Minibinder design against a bacterial RidA family protein

The target was a bacterial RidA family protein with this sequence: MARKGRSIHVDGVQHGAPIPFGARVGNMIFSSGILGADPATGKVPEDLESQCEFAFANMKTMVENAGGDISGIGKITVYMKDRSQRDAVNKPWLEMFPDEDDRPARHAIEYDAFPPGVLVQLEMICVVE

The starting minibinder was: SRYPTEAEIALVAAVGGIDMWDKWLAEAEREAGRPLSKEEKKEAWEEFQDWRADYIRELRERR

The predicted pose of the binder on its target:
């Protein structure tokens, strides 16, 4: 039987649930939840602005690890503890996607089930050319 | 390679943490015999983050 599937894993690393970091089906990449954790430490900083900066950087790392690049991202869903603060997302968003005619779709959704320090989480779909 | 790359370690930091937290919290609540208060969860979250920082550091040191 086919032994290799759509799941994106890190060899030899265990995490808390039986889910992959993402999935690739043909030329499409689907991420799992992407936190605003500092990649050097794994810690989520207290402030929303730093979480947003890290989350976008982590999304880029995820996409590149899966064989894509940010130019192929078609959709970003932004889960936020307090959606009224969604403008904090704009700084890393505009840095990553500066051309107003070349941006992914974006939708911010309020989400109450985060761990106590988590203010933002990203999810994305990317197409690989 | 048998060691994760820096990019792969960054993915570990970014993605698996909520699920590991769910287990950490469940264990803490089982030991307490009750749900934790908001303040207790915040303290547990900080302890969990310290543990994860040590785990990430260990992954890098294996390289």
């Amino acid at each position: 039987m086919a032994r290799k599937g759509r799941s994106i894993h890190v060899d030899g690393v265990q995490h808390g649930a039986p889910i992959p970091f993402g999935a690739r089906v043909g030329n499409m990449i689907f991420s799992s939840g992407i936190l605003g954790a500092d990649p050097a430490t794994g810690k989520v900083p207290e402030d929303l602005e730093s979480q947003c900066e890290f989350a976008f950087a982590n999304m880029k790392t995820m996409v590149e690890n899966a064989g894509g690049d940010i130019s192929g991202i078609g959709k970003i869903t932004v889960y936020m503890k307090d959606r009224s603060q969604r403008d904090a997302v704009n700084k890393p968003w505009l840095e990553m996607f500066p051309d107003e005619d070349d941006r992914p779709a974006r939708h911010a959704i309020e989400y109450d089930a985060f761990p106590p320090g988590v203010l933002v989480q990203l999810e994305m779909i990317c197409v690989v050319e | 390679s048998r060691y994760p790359t820096e990019a792969e370690i960054a993915l570990v930091a970014a993605v698996g943490g909520i699920d590991m937290w769910d287990k950490w919290l469940a264990e803490a609540e089982r030991e307490a015999g009750r749900p934790l208060s908001k303040e207790e969860k915040k303290e547990a979250w900080e302890e969990f983050q310290d543990w994860r920082a040590d785990y990430i550091r260990e992954l890098r040191e294996r390289r």

Every structure, gain, loss and tie described here was computed rather than measured.

1. The first mutant combined Gly17Leu in binder helix 1 with Lys42Ala in helix 2, where the old residues grazed target Leu35 and Pro116, respectively. Grafting both swaps onto the starting design left its predicted grip about the same, so the start remained the reference (the best design so far). Leu17 rested against target Leu35, while Ala42 stayed marginal. The added hydrophobic contact brought no evident benefit.

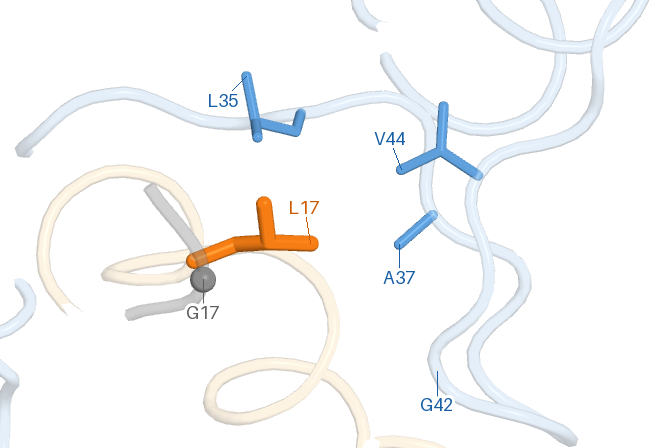
Gly17Leu near target Leu35 and Val44, with the old side chain gray, the new one orange and target residues blue. Each close-up shows one of several predicted models, with close polar atoms joined by dashes; the text counts only contacts that most of the models share.

2. Met20Trp replaced a helix 1 residue that only brushed target Gly16. With this swap applied, predicted binding was maintained, and the reference stood. Trp20 lay along target Gln14, His15 and Gly16 and hydrogen-bonded to the Gln14 backbone. These contacts did not explain the lack of a gain.

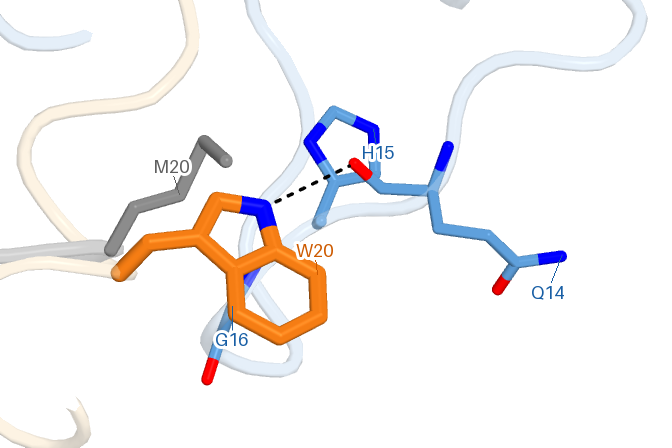
Met20Trp beside target Gln14, His15 and Gly16.

3. Ala14Gly removed a methyl group from helix 1, where the alanine met target Asn58 and shared a backbone hydrogen bond with target Leu35. The prediction, in short, was better binding, and this mutant became the reference. Gly14 hydrogen-bonded through its backbone to target Asn58 instead. Binder Pro4 also reached target Val10, and binder Met20 and Trp51 reached target Gln14. The smaller residue probably let the helix settle more favorably.

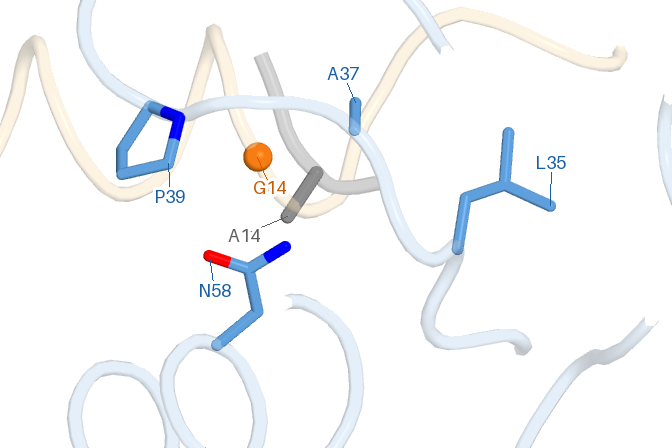
Ala14Gly among target Leu35, Ala37, Pro39 and Asn58.

4. Ser1Ala at the binder's N-terminus came with Glu8Gln and Ala13Gly in helix 1. Ser1 had grazed target Asp11, while Glu8 and Ala13 had leaned on target Val10 and Pro39, respectively. Taken as a whole, the mutant was predicted to bind less tightly than the reference and was dropped. Gln8 kept target Val10, but Ala1 had no steady partner and Gly13 only skimmed the loop around target Pro39. Losing that packing, with a flexible glycine now beside binder Gly14, may have been the cost.

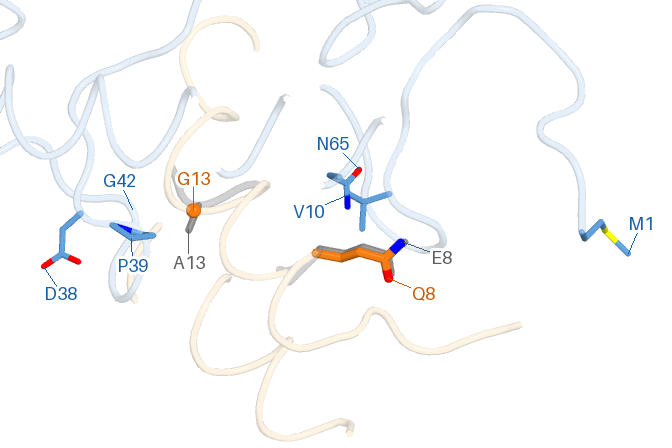
Ala13Gly and Glu8Gln with target Val10, Asp38, Pro39 and Gly42.

5. Ser1Thr, Leu11Ile and Ala13Lys were tried together. Ser1 had lain near target Asp11 and Ala13 on target Pro39, while Leu11 in helix 1 had nestled against target Phe21, Met62 and Asn65. Introducing these swaps gave a steep decline in predicted binding, and none was kept. The mutant could not be placed reliably on the target, so there were no contacts to interpret. A branched isoleucine or a long, charged lysine may have fitted the nonpolar surface poorly.

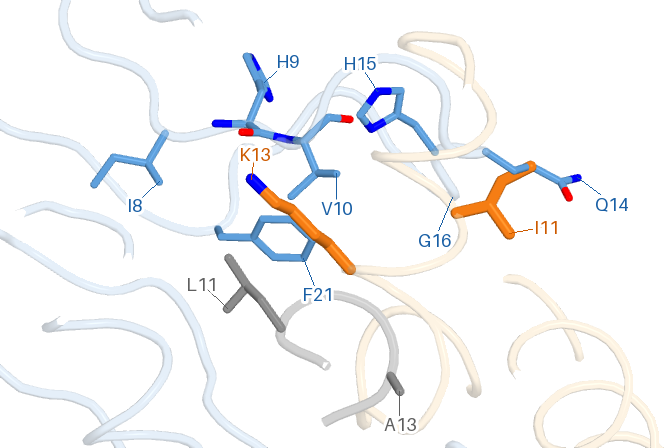
Leu11Ile and Ala13Lys laid onto the reference's pose, with target Val10, Gln14, His15 and Phe21.

6. Ala7Asn changed a helix 1 residue at the fringe of target Thr61 and Asn65. After the swap, computed affinity was level with the reference, which was retained. Asn7 formed a hydrogen bond with target Asn65 involving the backbone. Such a bond at the rim may do little more than replace one to water.

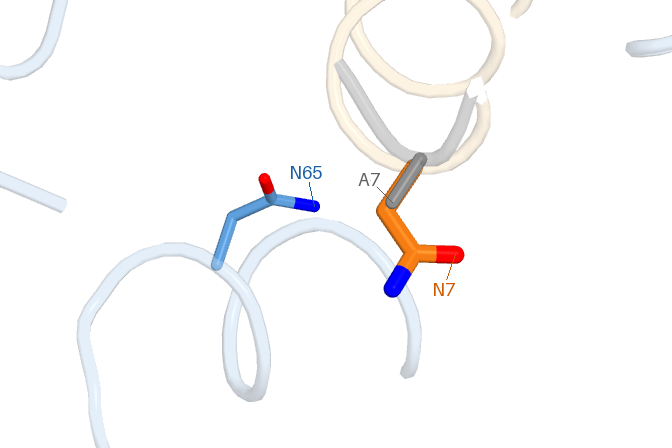
Ala7Asn beside target Asn65.

7. Gly14Leu and Val15Thr in helix 1 were combined with Tyr55Val in helix 2. Gly14 had bonded to target Asn58, Val15 had sat on target Phe21 and Ile34, and Tyr55 had lain against target Gln14, bonding to its backbone. Grafting these onto the reference greatly loosened its modelled grip, and they were discarded. Leu14 met target Ala37 and Asn58 and bonded to the Leu35 backbone, but Thr15 lost target Ile34 and Val55 had no lasting contact. Crowding at 14, a hydroxyl in a hydrophobic patch and the missing tyrosine could each have contributed.

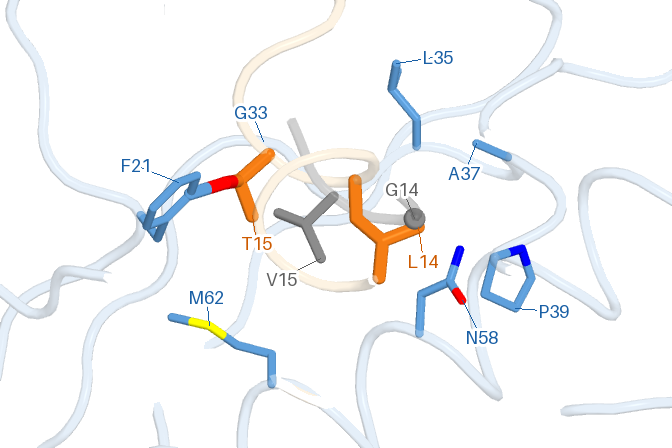
Gly14Leu and Val15Thr with target Phe21, Leu35, Ala37 and Asn58.

8. Ala10Ile and Gly16Trp enlarged helix 1 residues that had scarcely reached target Pro39 and Phe21, respectively. With both applied, predicted binding was reduced, and the reference stood. Ile10 engaged target Pro39 and Thr61, but Trp16 only brushed target Gln14 and His15, and binder Met20 and Trp51 lost target Gln14. The bulky indole may have displaced that target loop without gripping it.

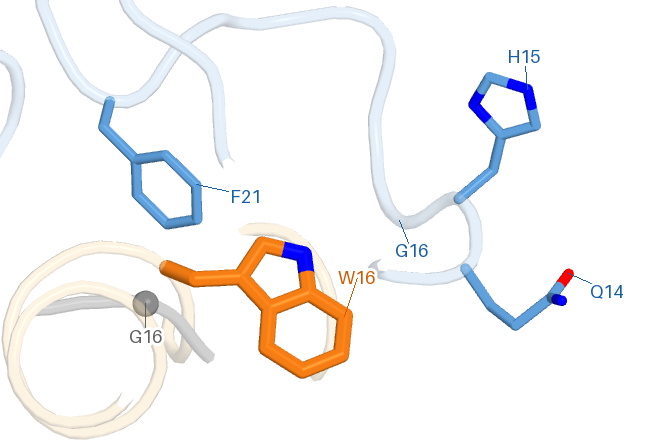
Gly16Trp near target Gln14, His15, Gly16 and Phe21.

9. Ile18Leu altered a helix 1 residue lying against target Leu35 and Pro115. In brief, no real change in binding was predicted, and isoleucine stayed. Leu18 kept the same partners, suggesting that this spot accepted either hydrophobic shape.

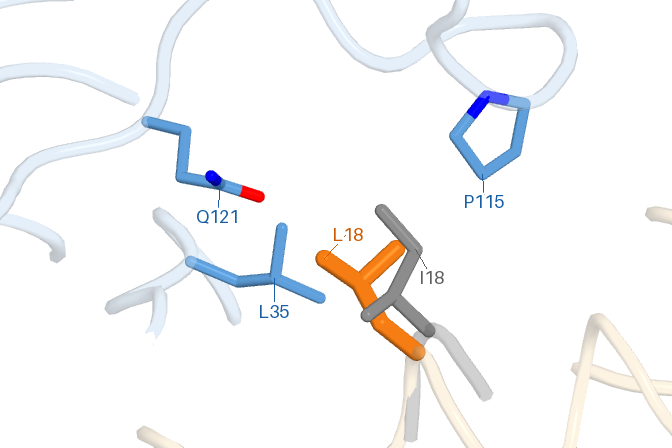
Ile18Leu with target Leu35, Pro115 and Gln121.

10. This mutant carried Leu11Ser, Asp19Glu and Arg52Ile. In helix 1, Leu11 had covered target Phe21, Met62 and Asn65, and Asp19 had met target Gly16 and Ala17, bonding to the latter's backbone. Arg52 in helix 2 had grazed target Thr41 and Gly42. Taken together, the swaps were expected to weaken binding and were set aside. Ser11 made only glancing contacts, Glu19 lay against target His15, Ala17 and Ile19, and Ile52 stayed peripheral. Losing leucine's hydrophobic bulk was a likely cause, though it was not tested alone.

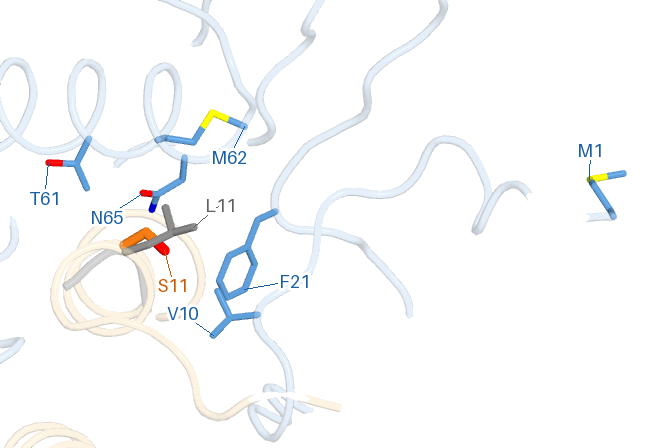
Leu11Ser with target Val10, Phe21, Thr61, Met62 and Asn65.

11. Val15Ile was paired with Arg52Phe. The valine had rested on target Phe21 and Ile34, and the arginine had hardly reached target Thr41 and Gly42. Introducing the pair improved predicted binding, making this the new reference. Ile15 kept valine's partners and added target Asn58, while Phe52 settled on target Gly42. Either fuller packing at 15 or a ring against the glycine's exposed backbone could have supplied the gain.

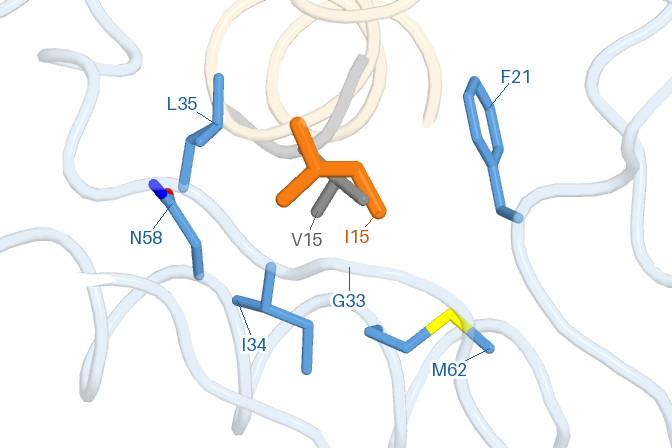
Val15Ile among target Phe21, Ile34, Asn58 and Met62.

12. Asp19Phe and Met20Phe replaced neighbors, the first touching target Gly16 and Ala17 and the second target Gln14. After both swaps, modelled affinity roughly matched the reference, and neither was kept. Phe19 spread over target His15, Ala17, Ile19, Phe21 and Ser32, and Phe20 over target Val13, Gln14 and His15. However, binder Tyr55 let go of target Gln14 and binder Trp21 of target Pro116, perhaps cancelling the benefit.

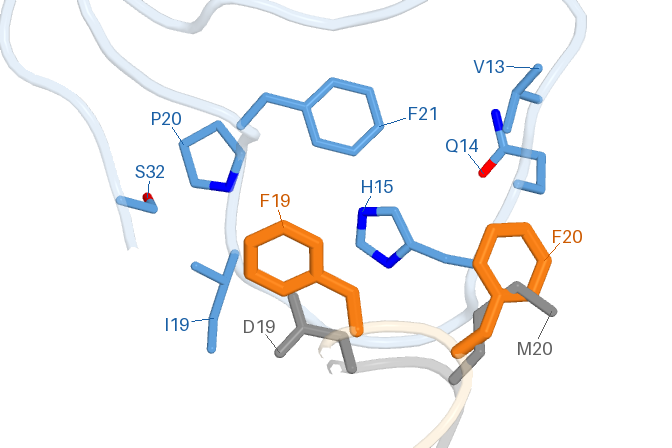
Asp19Phe and Met20Phe with target Val13, Gln14, His15, Ile19 and Phe21.

13. Gly17Ile came with Ala53Ser in helix 2. Gly17 had lacked a steady partner, and Ala53 had leaned on target Lys43. Grafting the pair onto the reference loosened its predicted grip, so it was dropped. Ile17 reached target Leu35, and Ser53 kept target Lys43 while bonding to the Thr41 backbone. The binder shifted, however, pulling its Leu11 off target Thr61 and Asn65 and its Ala13 off target Pro39. That rearrangement may have outweighed the new contacts.

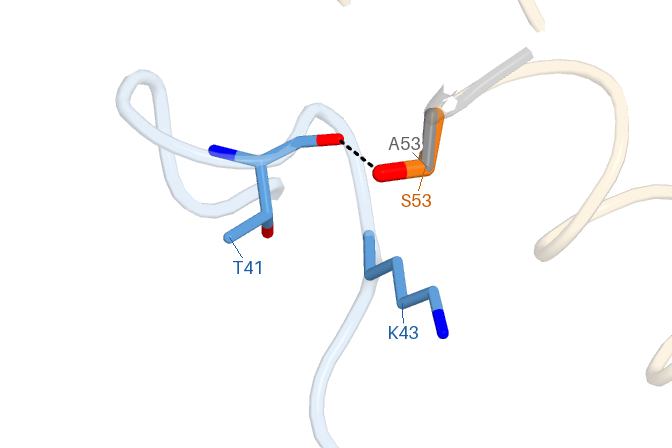
Ala53Ser beside target Thr41 and Lys43.

14. Ala7Asp put a negative charge where alanine had skimmed target Thr61 and Asn65. With it applied, computed binding held steady, and the reference was unchanged. Asp7 only brushed target Thr61. As with asparagine, the position seemed too peripheral to matter much.

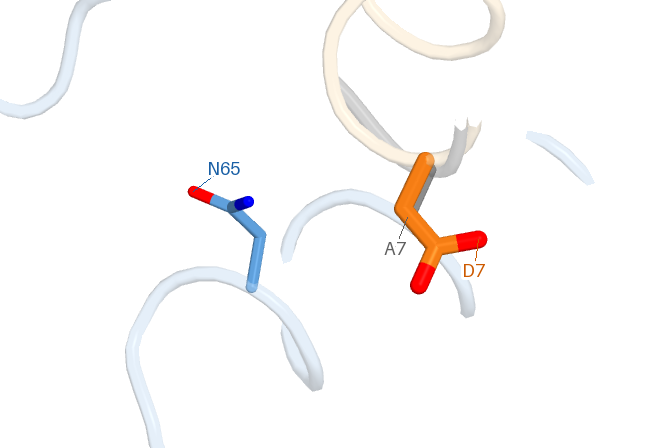
Ala7Asp near target Asn65.

15. Gly17Ile, Asp19Phe and Lys23Asp were combined along helix 1. Gly17 had made no stable contact, Asp19 had met target Gly16 and Ala17, and Lys23 had also touched target Gly16. The short version was better predicted binding, and this mutant became the reference. Ile17 covered target Leu35, Phe19 lay against target His15, Ile19 and Phe21, and Asp23 met target His15 and bonded to the Gly16 backbone. Binder Gly14 switched its hydrogen bond from target Asn58 to Leu35. Ile17 and Phe19 had each appeared in mutants that brought no gain, so Asp23 or the combination may have mattered, but no swap was isolated.

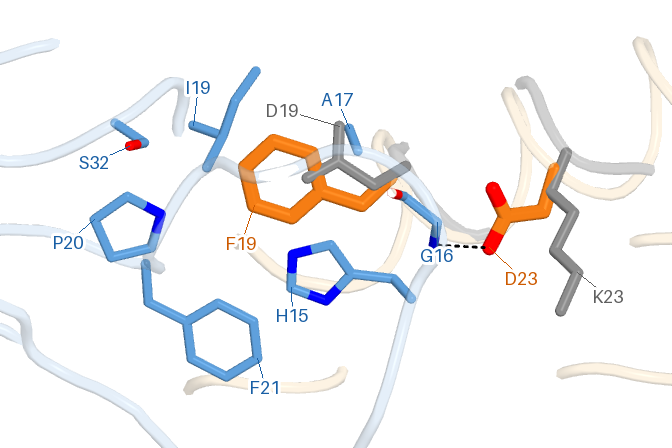
Asp19Phe and Lys23Asp with target His15, Gly16, Ile19 and Phe21.

16. Ile18Leu and Met20Phe were made where Ile18 had touched target Pro115 and Met20 had grazed target Val13 and Gln14. Taken as a pair, they were predicted to leave binding about as tight as the reference's and were not kept. Leu18 added target Gly33 and Leu35, and Phe20 covered target Val13, Gln14 and His15, while binder Asp23 lost target His15. Aromatic residues at 20 again added contacts without evident benefit, for reasons the contacts left unclear.

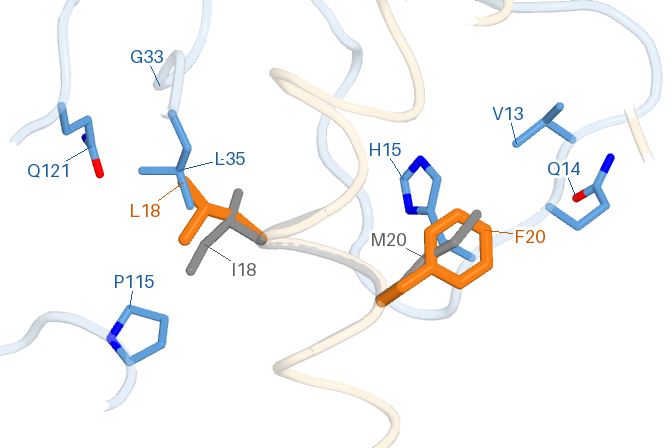
Ile18Leu and Met20Phe with target Val13, Gln14, His15, Leu35 and Pro115.

The best design was mutant 15, predicted to bind far better than the start. It carried Ala14Gly, Val15Ile, Gly17Ile, Asp19Phe, Lys23Asp and Arg52Phe: SRYPTEAEIALVAGIGIIFMWDDWLAEAEREAGRPLSKEEKKEAWEEFQDWFADYIRELRERR

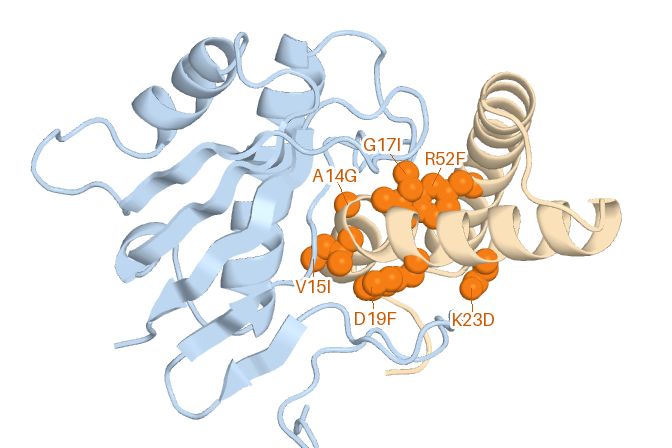
The final complex, with the target pale blue, the binder pale orange and side chains that differ from the start as orange spheres.

The predictions favored a hydrophobic face on binder helix 1, with Leu11, Val12, Ile15 and Phe19 gathered around target Phe21, Ile17 on target Leu35, and Ile18 and Trp21 on target Pro115. They preferred glycine at binder position 14, the only gain traced to a single swap, and the best combination placed aspartate at 23 beside target His15 and Gly16.

On helix 2, the favored design set aromatic Trp45 against target Val44, Pro115, Pro116 and Val118, and Phe52 against target Gly42. Binder Gln49 and Arg60 bonded to the target's loop backbone, and binder Asp50 formed a salt bridge with target Lys43. Of these helix 2 positions, only 52 was varied.

The changes to avoid, all judged in combination with other swaps, were replacing binder Leu11, Ala13 or Tyr55, adding bulk at 10, 14 or 16, and placing a hydroxyl at 15 or 53. Polar residues at 7 and aromatic ones at 20 offered no predicted advantage.